# Mutating a minibinder against a bacteriophage protein

The target is a bacteriophage protein with this sequence: MAAGTWTLTNEGRTKLLDGTFDIDSDTWKCALFLSTSNLAAGSTTYAALTNEHANANGYLTGGKSVTLALSGTTTVTVSLTDNTWTASGGSIVARFAVIYEVAGRVLAYALLDSTPADVTVTTGNALNVLGTNGVFTLA

The starting minibinder has this sequence: SYRYKDDDAMYIEIKKGDKEYEFFVDKDNKSLKIVDNSEDEGGSKTIKSDNIEDIYDKVDEEIEEILN

A model of the two together, with the target as the first chain:
Amino acid sequence: MAAGTWTLTNEGRTKLLDGTFDIDSDTWKCALFLSTSNLAAGSTTYAALTNEHANANGYLTGGKSVTLALSGTTTVTVSLTDNTWTASGGSIVARFAVIYEVAGRVLAYALLDSTPADVTVTTGNALNVLGTNGVFTLA
Amino acid sequence: SYRYKDDDAMYIEIKKGDKEYEFFVDKDNKSLKIVDNSEDEGGSKTIKSDNIEDIYDKVDEEIEEILN
């Protein structure tokens, strides 16, 4: 299941502009959240987010380490390494993928399906969060 | 090992043996999320308070429990 369009949080935009975030030097993680999460454009930290996927079924709390990269000149693209969770021992159920800097500040989030509902991936199947085509651009 | 970020967030990583804990402090919301990413017994817990100093005290308390 491919992720939808990524949305920068309000603070993500500010932190990109004020120099707090260094896209290709900071340490980033991608974590999965349920539709019941308080995640919104106004979210600021991973610590304040509710309803992350449980530490089960092939998902570990905190998510996976990811790499963000810059490409382009006139249009600069921020891209993300593709991430896969393979469900085991049960289903992985999530609505959102969230990118955050390891000190806890949230950069962006994406819907995992264009429908506003949880995606379910059953045992043996993979949930893919795709970002090689870009998370966002600056032109 | 420890990693701090400055004004509005604090992050602490504690490793003991093969266990790893991550502490995420949100200064504005006065909350602490402790992440245990162990495969068997992992998860997170969140502590909130009206007073940021209680959060710092709780961080110290939880670190001591992990190391002892």

Every structure and every effect on binding described here comes from computational prediction, with no laboratory measurement behind it.

1. What does E62Y do to the strength of the complex? Nothing notable, according to the prediction. An aromatic ring replaces an acidic side chain in the binder's helix, but neither design can be placed reliably on the target, so there are no contacts to compare. The starting design remains the incumbent, the best so far.

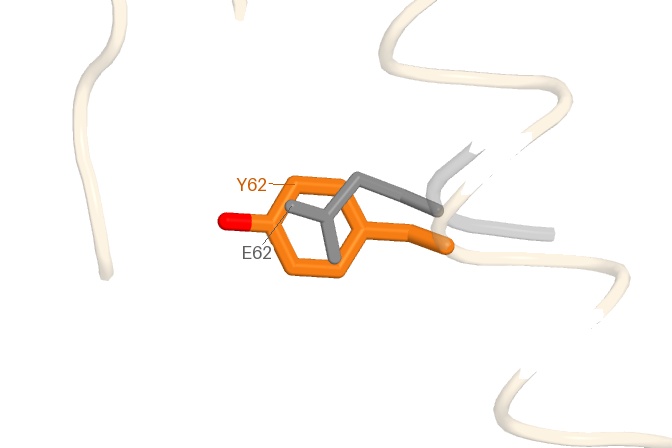
E62Y, with the old side chain gray and the new one orange; target residues, blue in the close-ups, are too distant to appear here. These views use one predicted model apiece and draw its polar contacts as dashes; the description keeps to bonds found in a majority of the models.

2. Is binding to the target diminished in the R3D variant? No, it is predicted to be about the same. Reversing this charge in the binder's first strand leaves its position on the target uncertain, and the incumbent keeps Arg3.

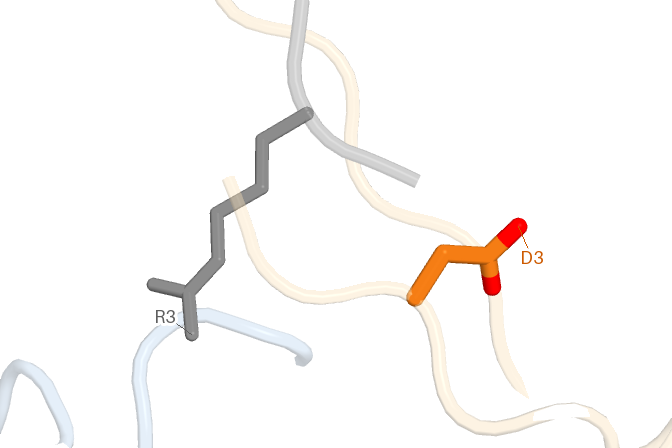
R3D, with the old binder laid onto the new pose and no target residue near enough to draw.

3. Is this binder improved by G42Q? It appears not; predicted binding worsens. Without a dependable binding mode, contacts cannot say why. Glycine allows backbone shapes that other residues resist, and the binder's loop at position 42 may need that freedom.

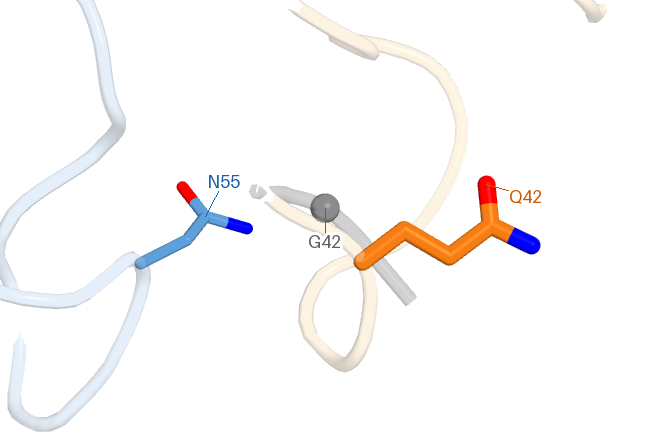
G42Q, shown with target Asn55.

4. What does D36E do to the modelled strength of the complex? Very little. The mutation lengthens a side chain in the binder's fourth strand by one carbon and preserves its negative charge. The interface stays unresolved, and the incumbent stands.

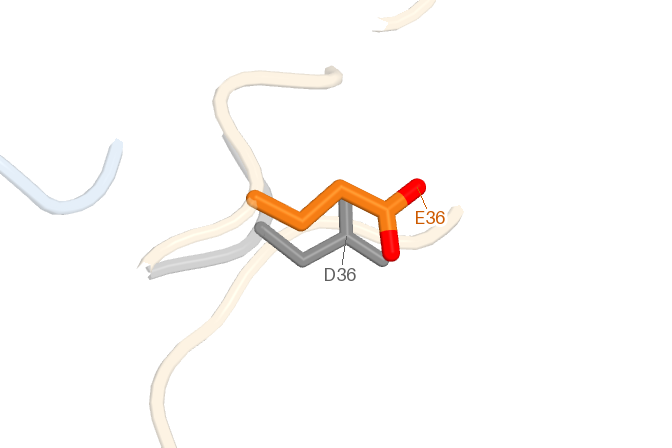
D36E, with no target residue close enough to show.

5. Is binding diminished in the N37T variant? Yes, it is predicted to be, so the mutation is dropped. Threonine branches close to the backbone and may suit this binder loop less well than asparagine, though there are no trustworthy contacts to test that idea against.

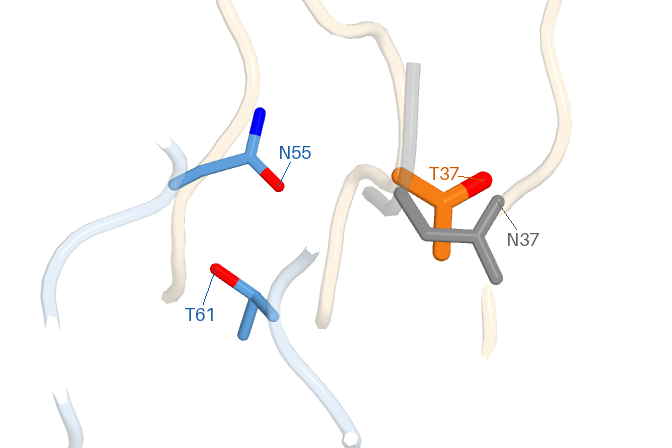
N37T, shown with target Asn55 and Thr61.

6. Is the binder improved by M10F? It appears not; the prediction hardly changes. Trading a flexible hydrophobic side chain for a rigid aromatic one in the second strand still gives the binder no definite place on the target. The incumbent keeps Met10.

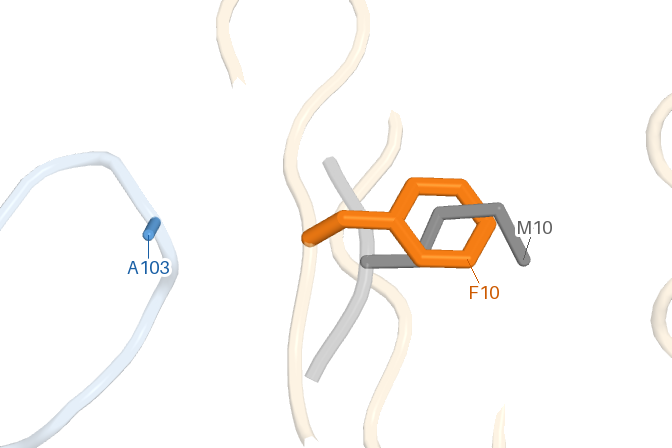
M10F, shown with target Ala103.

7. What does G42S do to the strength of the complex? It weakens it in the prediction, again with no reliable contacts to inspect. Serine is much smaller than glutamine, so the setback they share suggests that losing the loop's glycine is itself the problem. The binder retains Gly42.

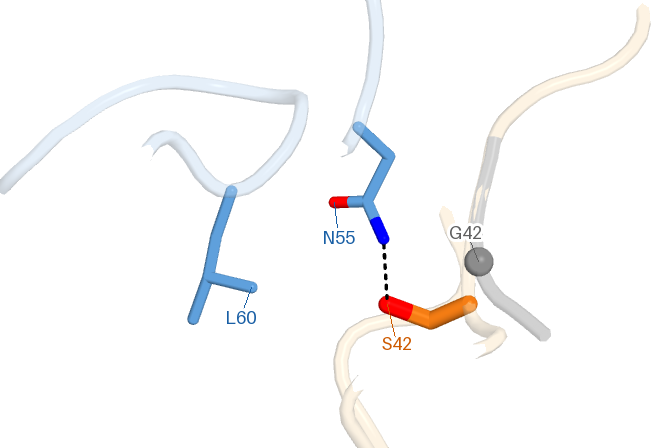
G42S, shown with target Asn55 and Leu60.

8. Is binding to the target diminished by E39D? Yes, computed binding falls, and the incumbent is unchanged. This binder loop residue keeps its charge but loses some reach. With the docking uncertain in both designs, the cause remains unknown.

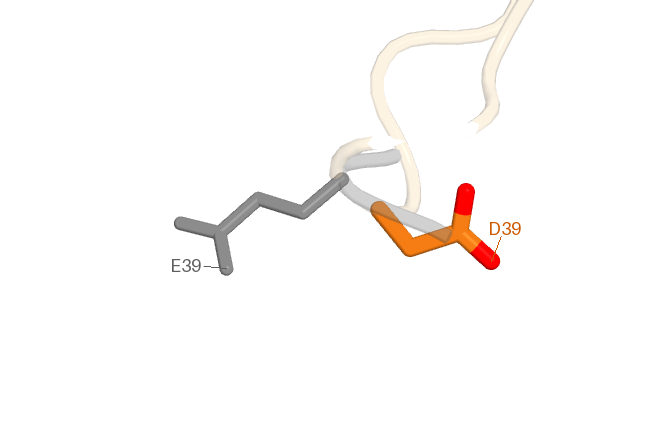
E39D, with the old binder laid onto the new pose and no target residue within drawing range.

9. Is this binder improved by A9I? It appears so, and the predicted gain is large. The binder now takes up a well-defined position, with Ile9 in its second strand resting against target Ala103 and Arg105. Alanine offers only a methyl group, whereas isoleucine probably supplies enough nonpolar surface to meet the target's alanine and the hydrocarbon stem of its arginine. This variant becomes the incumbent.

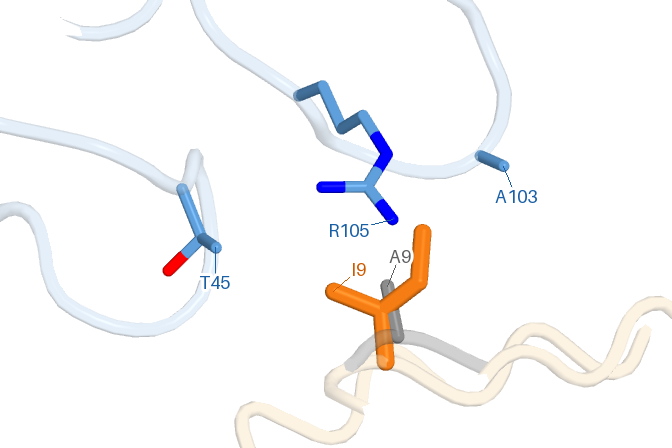
A9I, shown with target Thr45, Ala103 and Arg105.

10. What does adding D8Y do to the strength of the complex? It is predicted to weaken it. In the incumbent, loop residue Asp8 forms a salt bridge with target Arg105, although it also lies near the like charge of target Glu11. Tyrosine hydrogen-bonds to Glu11 and lies against target Glu11, Lys15 and Thr45. These new contacts may not repay the combined cost of losing the salt bridge and accommodating a large ring, and the mutation is set aside.

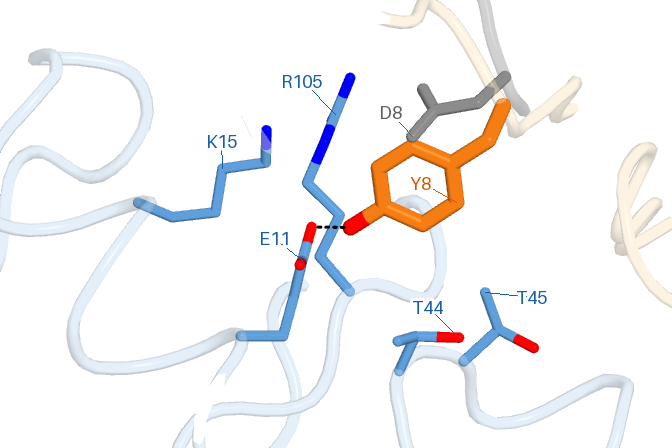
D8Y, shown with target Glu11, Lys15, Thr44, Thr45 and Arg105.

11. Is binding diminished in the S31I variant? No; the prediction is that it is enhanced. Ser31, in the binder's fourth strand, only grazes Ala47 and Ala48 in a target helix, while isoleucine fits against both. Two alanines present a small nonpolar patch, which a larger hydrophobic side chain probably covers better than a short polar one. S31I joins A9I in the incumbent.

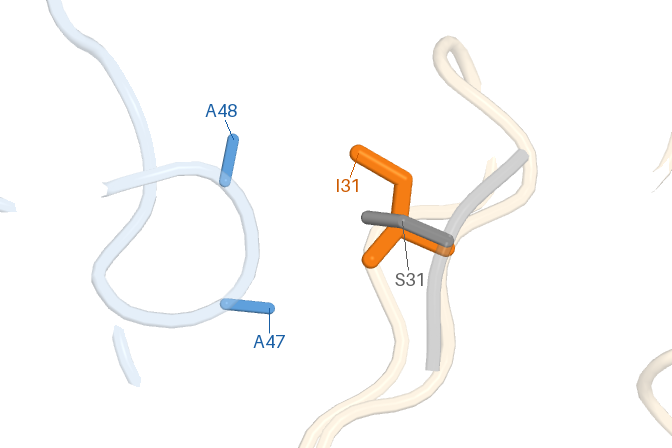
S31I, shown with target Ala47 and Ala48.

12. Is the binder improved by Y4W? Apparently not; expected binding stays about level. Tyr4, in the binder's first strand, brushes target Asp18 and Thr20. The larger tryptophan makes fuller contact with target Thr20 and Arg105, and binder Asp8 no longer sits near target Glu11. Both changes look helpful, so the contacts do not explain the lack of gain. The incumbent keeps Tyr4.

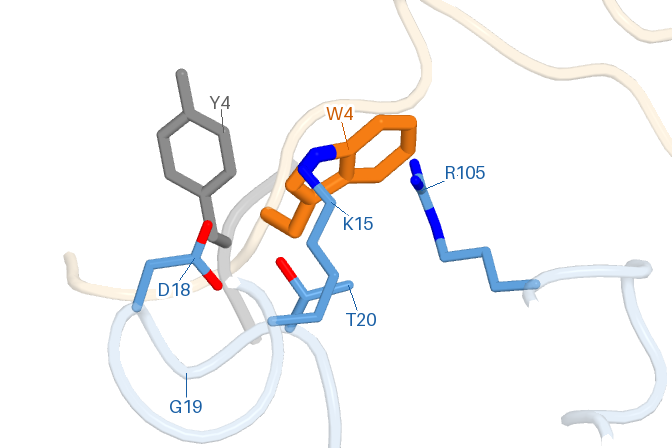
Y4W, shown with target Lys15, Asp18, Gly19, Thr20 and Arg105.

13. What does F24Y do to the strength of the complex? It weakens it severely in the prediction. Phe24, in the binder's third strand, nestles among target Tyr46, Ala47, Tyr100, Ala103 and Gly104, and with tyrosine there the binder can no longer be placed with confidence. The only addition is a hydroxyl group, which probably finds too little room or no hydrogen-bond partner in this largely nonpolar site. Phe24 stays.

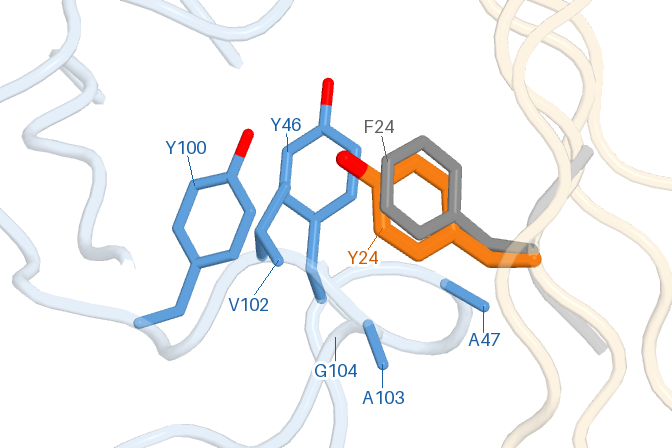
F24Y, laid onto the earlier design's pose, with target Tyr46, Ala47, Tyr100, Val102, Ala103 and Gly104.

14. Is binding to the target diminished in the K33V variant? Yes, predicted binding drops sharply. Lys33, in the binder's fourth strand, lies along target Tyr46 and Ala47 and hydrogen-bonds to the backbone of those two residues and of Leu49. Valine generally suits a strand, but its short side chain cannot donate hydrogen bonds. Losing them may be why the variant has no clear binding mode, and the incumbent retains its lysine.

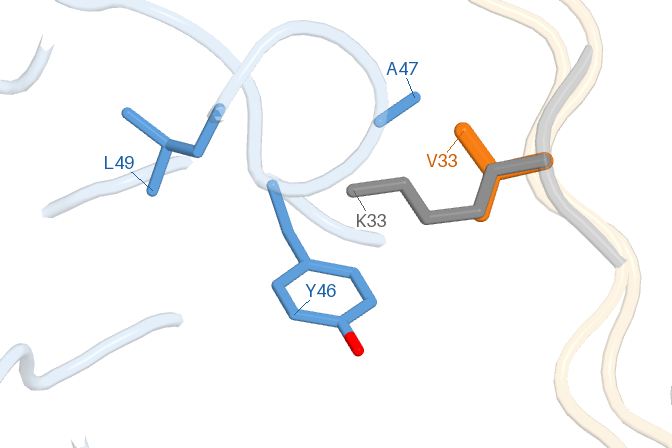
K33V, laid onto the earlier design's pose, with target Tyr46, Ala47 and Leu49.

15. Is this binder improved by G42L? It appears not; modelled binding becomes far worse, and the binder's placement turns uncertain. Gly42 in the incumbent makes only a glancing contact with target Asn55, so there is little direct interaction to lose. Leucine might crowd the target, but a loop that needs glycine's flexibility would also account for the glutamine and serine results. The mutation is discarded.

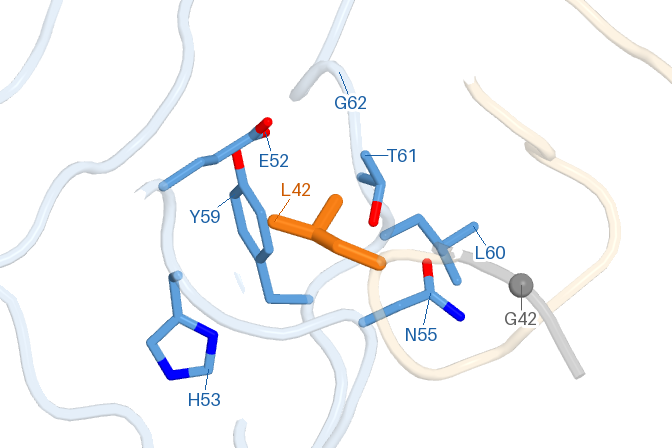
G42L, laid onto the earlier design's pose, with target residues including Asn55, Tyr59, Leu60 and Thr61.

16. What does D8H do to the strength of the complex? It is predicted to strengthen it. The binder's loop gives up its salt bridge with target Arg105, which histidine only skims, but it also sheds the negative charge near target Glu11. Elsewhere, binder Tyr4 comes to rest against target Ala103. Relief of repulsion is unlikely to be the whole explanation, because tyrosine at position 8 removes the same charge and fares worse. The smaller histidine may do so while letting its neighbours settle more favorably. D8H is carried forward.

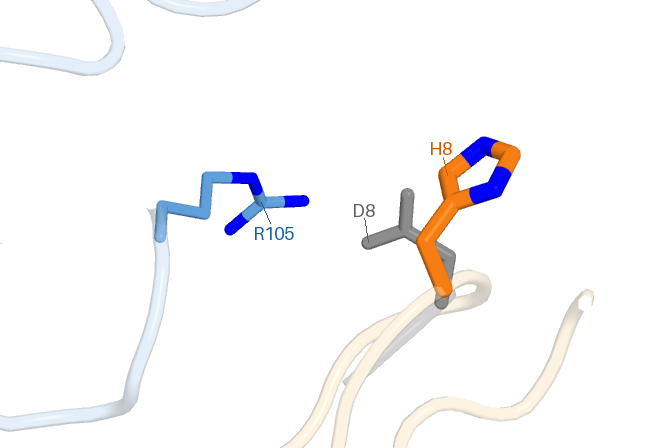
D8H, shown with target Arg105.

The best design overall combines D8H, A9I and S31I. It has a confidently modelled interface and is predicted to bind far better than the starting design.

Its sequence is: SYRYKDDHIMYIEIKKGDKEYEFFVDKDNKILKIVDNSEDEGGSKTIKSDNIEDIYDKVDEEIEEILN

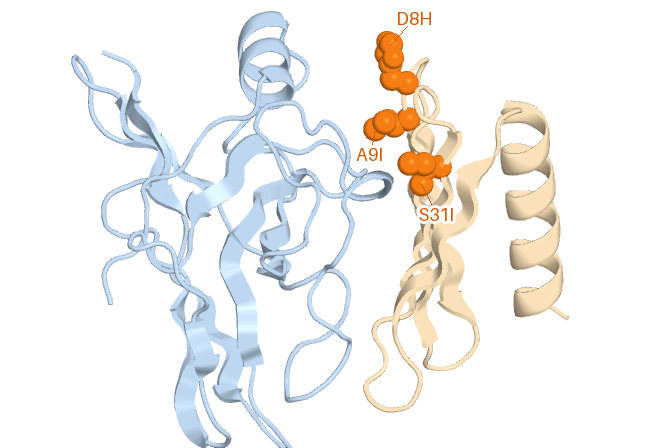
The whole final complex, with the target pale blue, the binder pale orange and the side chains that differ from the start as orange spheres.

What does this target want from a binder? The predictions favor a face of beta strands that lays hydrophobic side chains across the target's Tyr46 to Ala48 helix and its Ala103 to Arg105 loop. Binder Phe24 spans the two. Beside it, branched nonpolar side chains do better than small ones: Ile9 meets target Ala103 and Arg105 and brings the largest predicted gain, while Ile31 covers target Ala47 and Ala48. Position 33 appears to need a long hydrogen-bond donor such as lysine, which in the final design reaches the backbone of target Tyr46 and Leu49.

Other modelled contacts surround this core, though their individual worth is not established. Binder Tyr4 and Tyr11 lean on target Ala103, binder Val35 on target Tyr46 and Thr61, and binder Glu39 on target Leu60. The binder's Asp6 and Glu22 form salt bridges with target Arg105 and Lys29, respectively. Its Asp26 hydrogen-bonds to target Thr45, and its Ser38 makes a backbone hydrogen bond with target Asn55.

In the binder's loops, the predictions favor histidine over aspartate or tyrosine at position 8, and glycine over every replacement tried at position 42. They argue against adding a hydroxyl to Phe24 or shortening Lys33 to valine, and they give no reward for the extra contacts made by tryptophan at position 4 or tyrosine at position 8.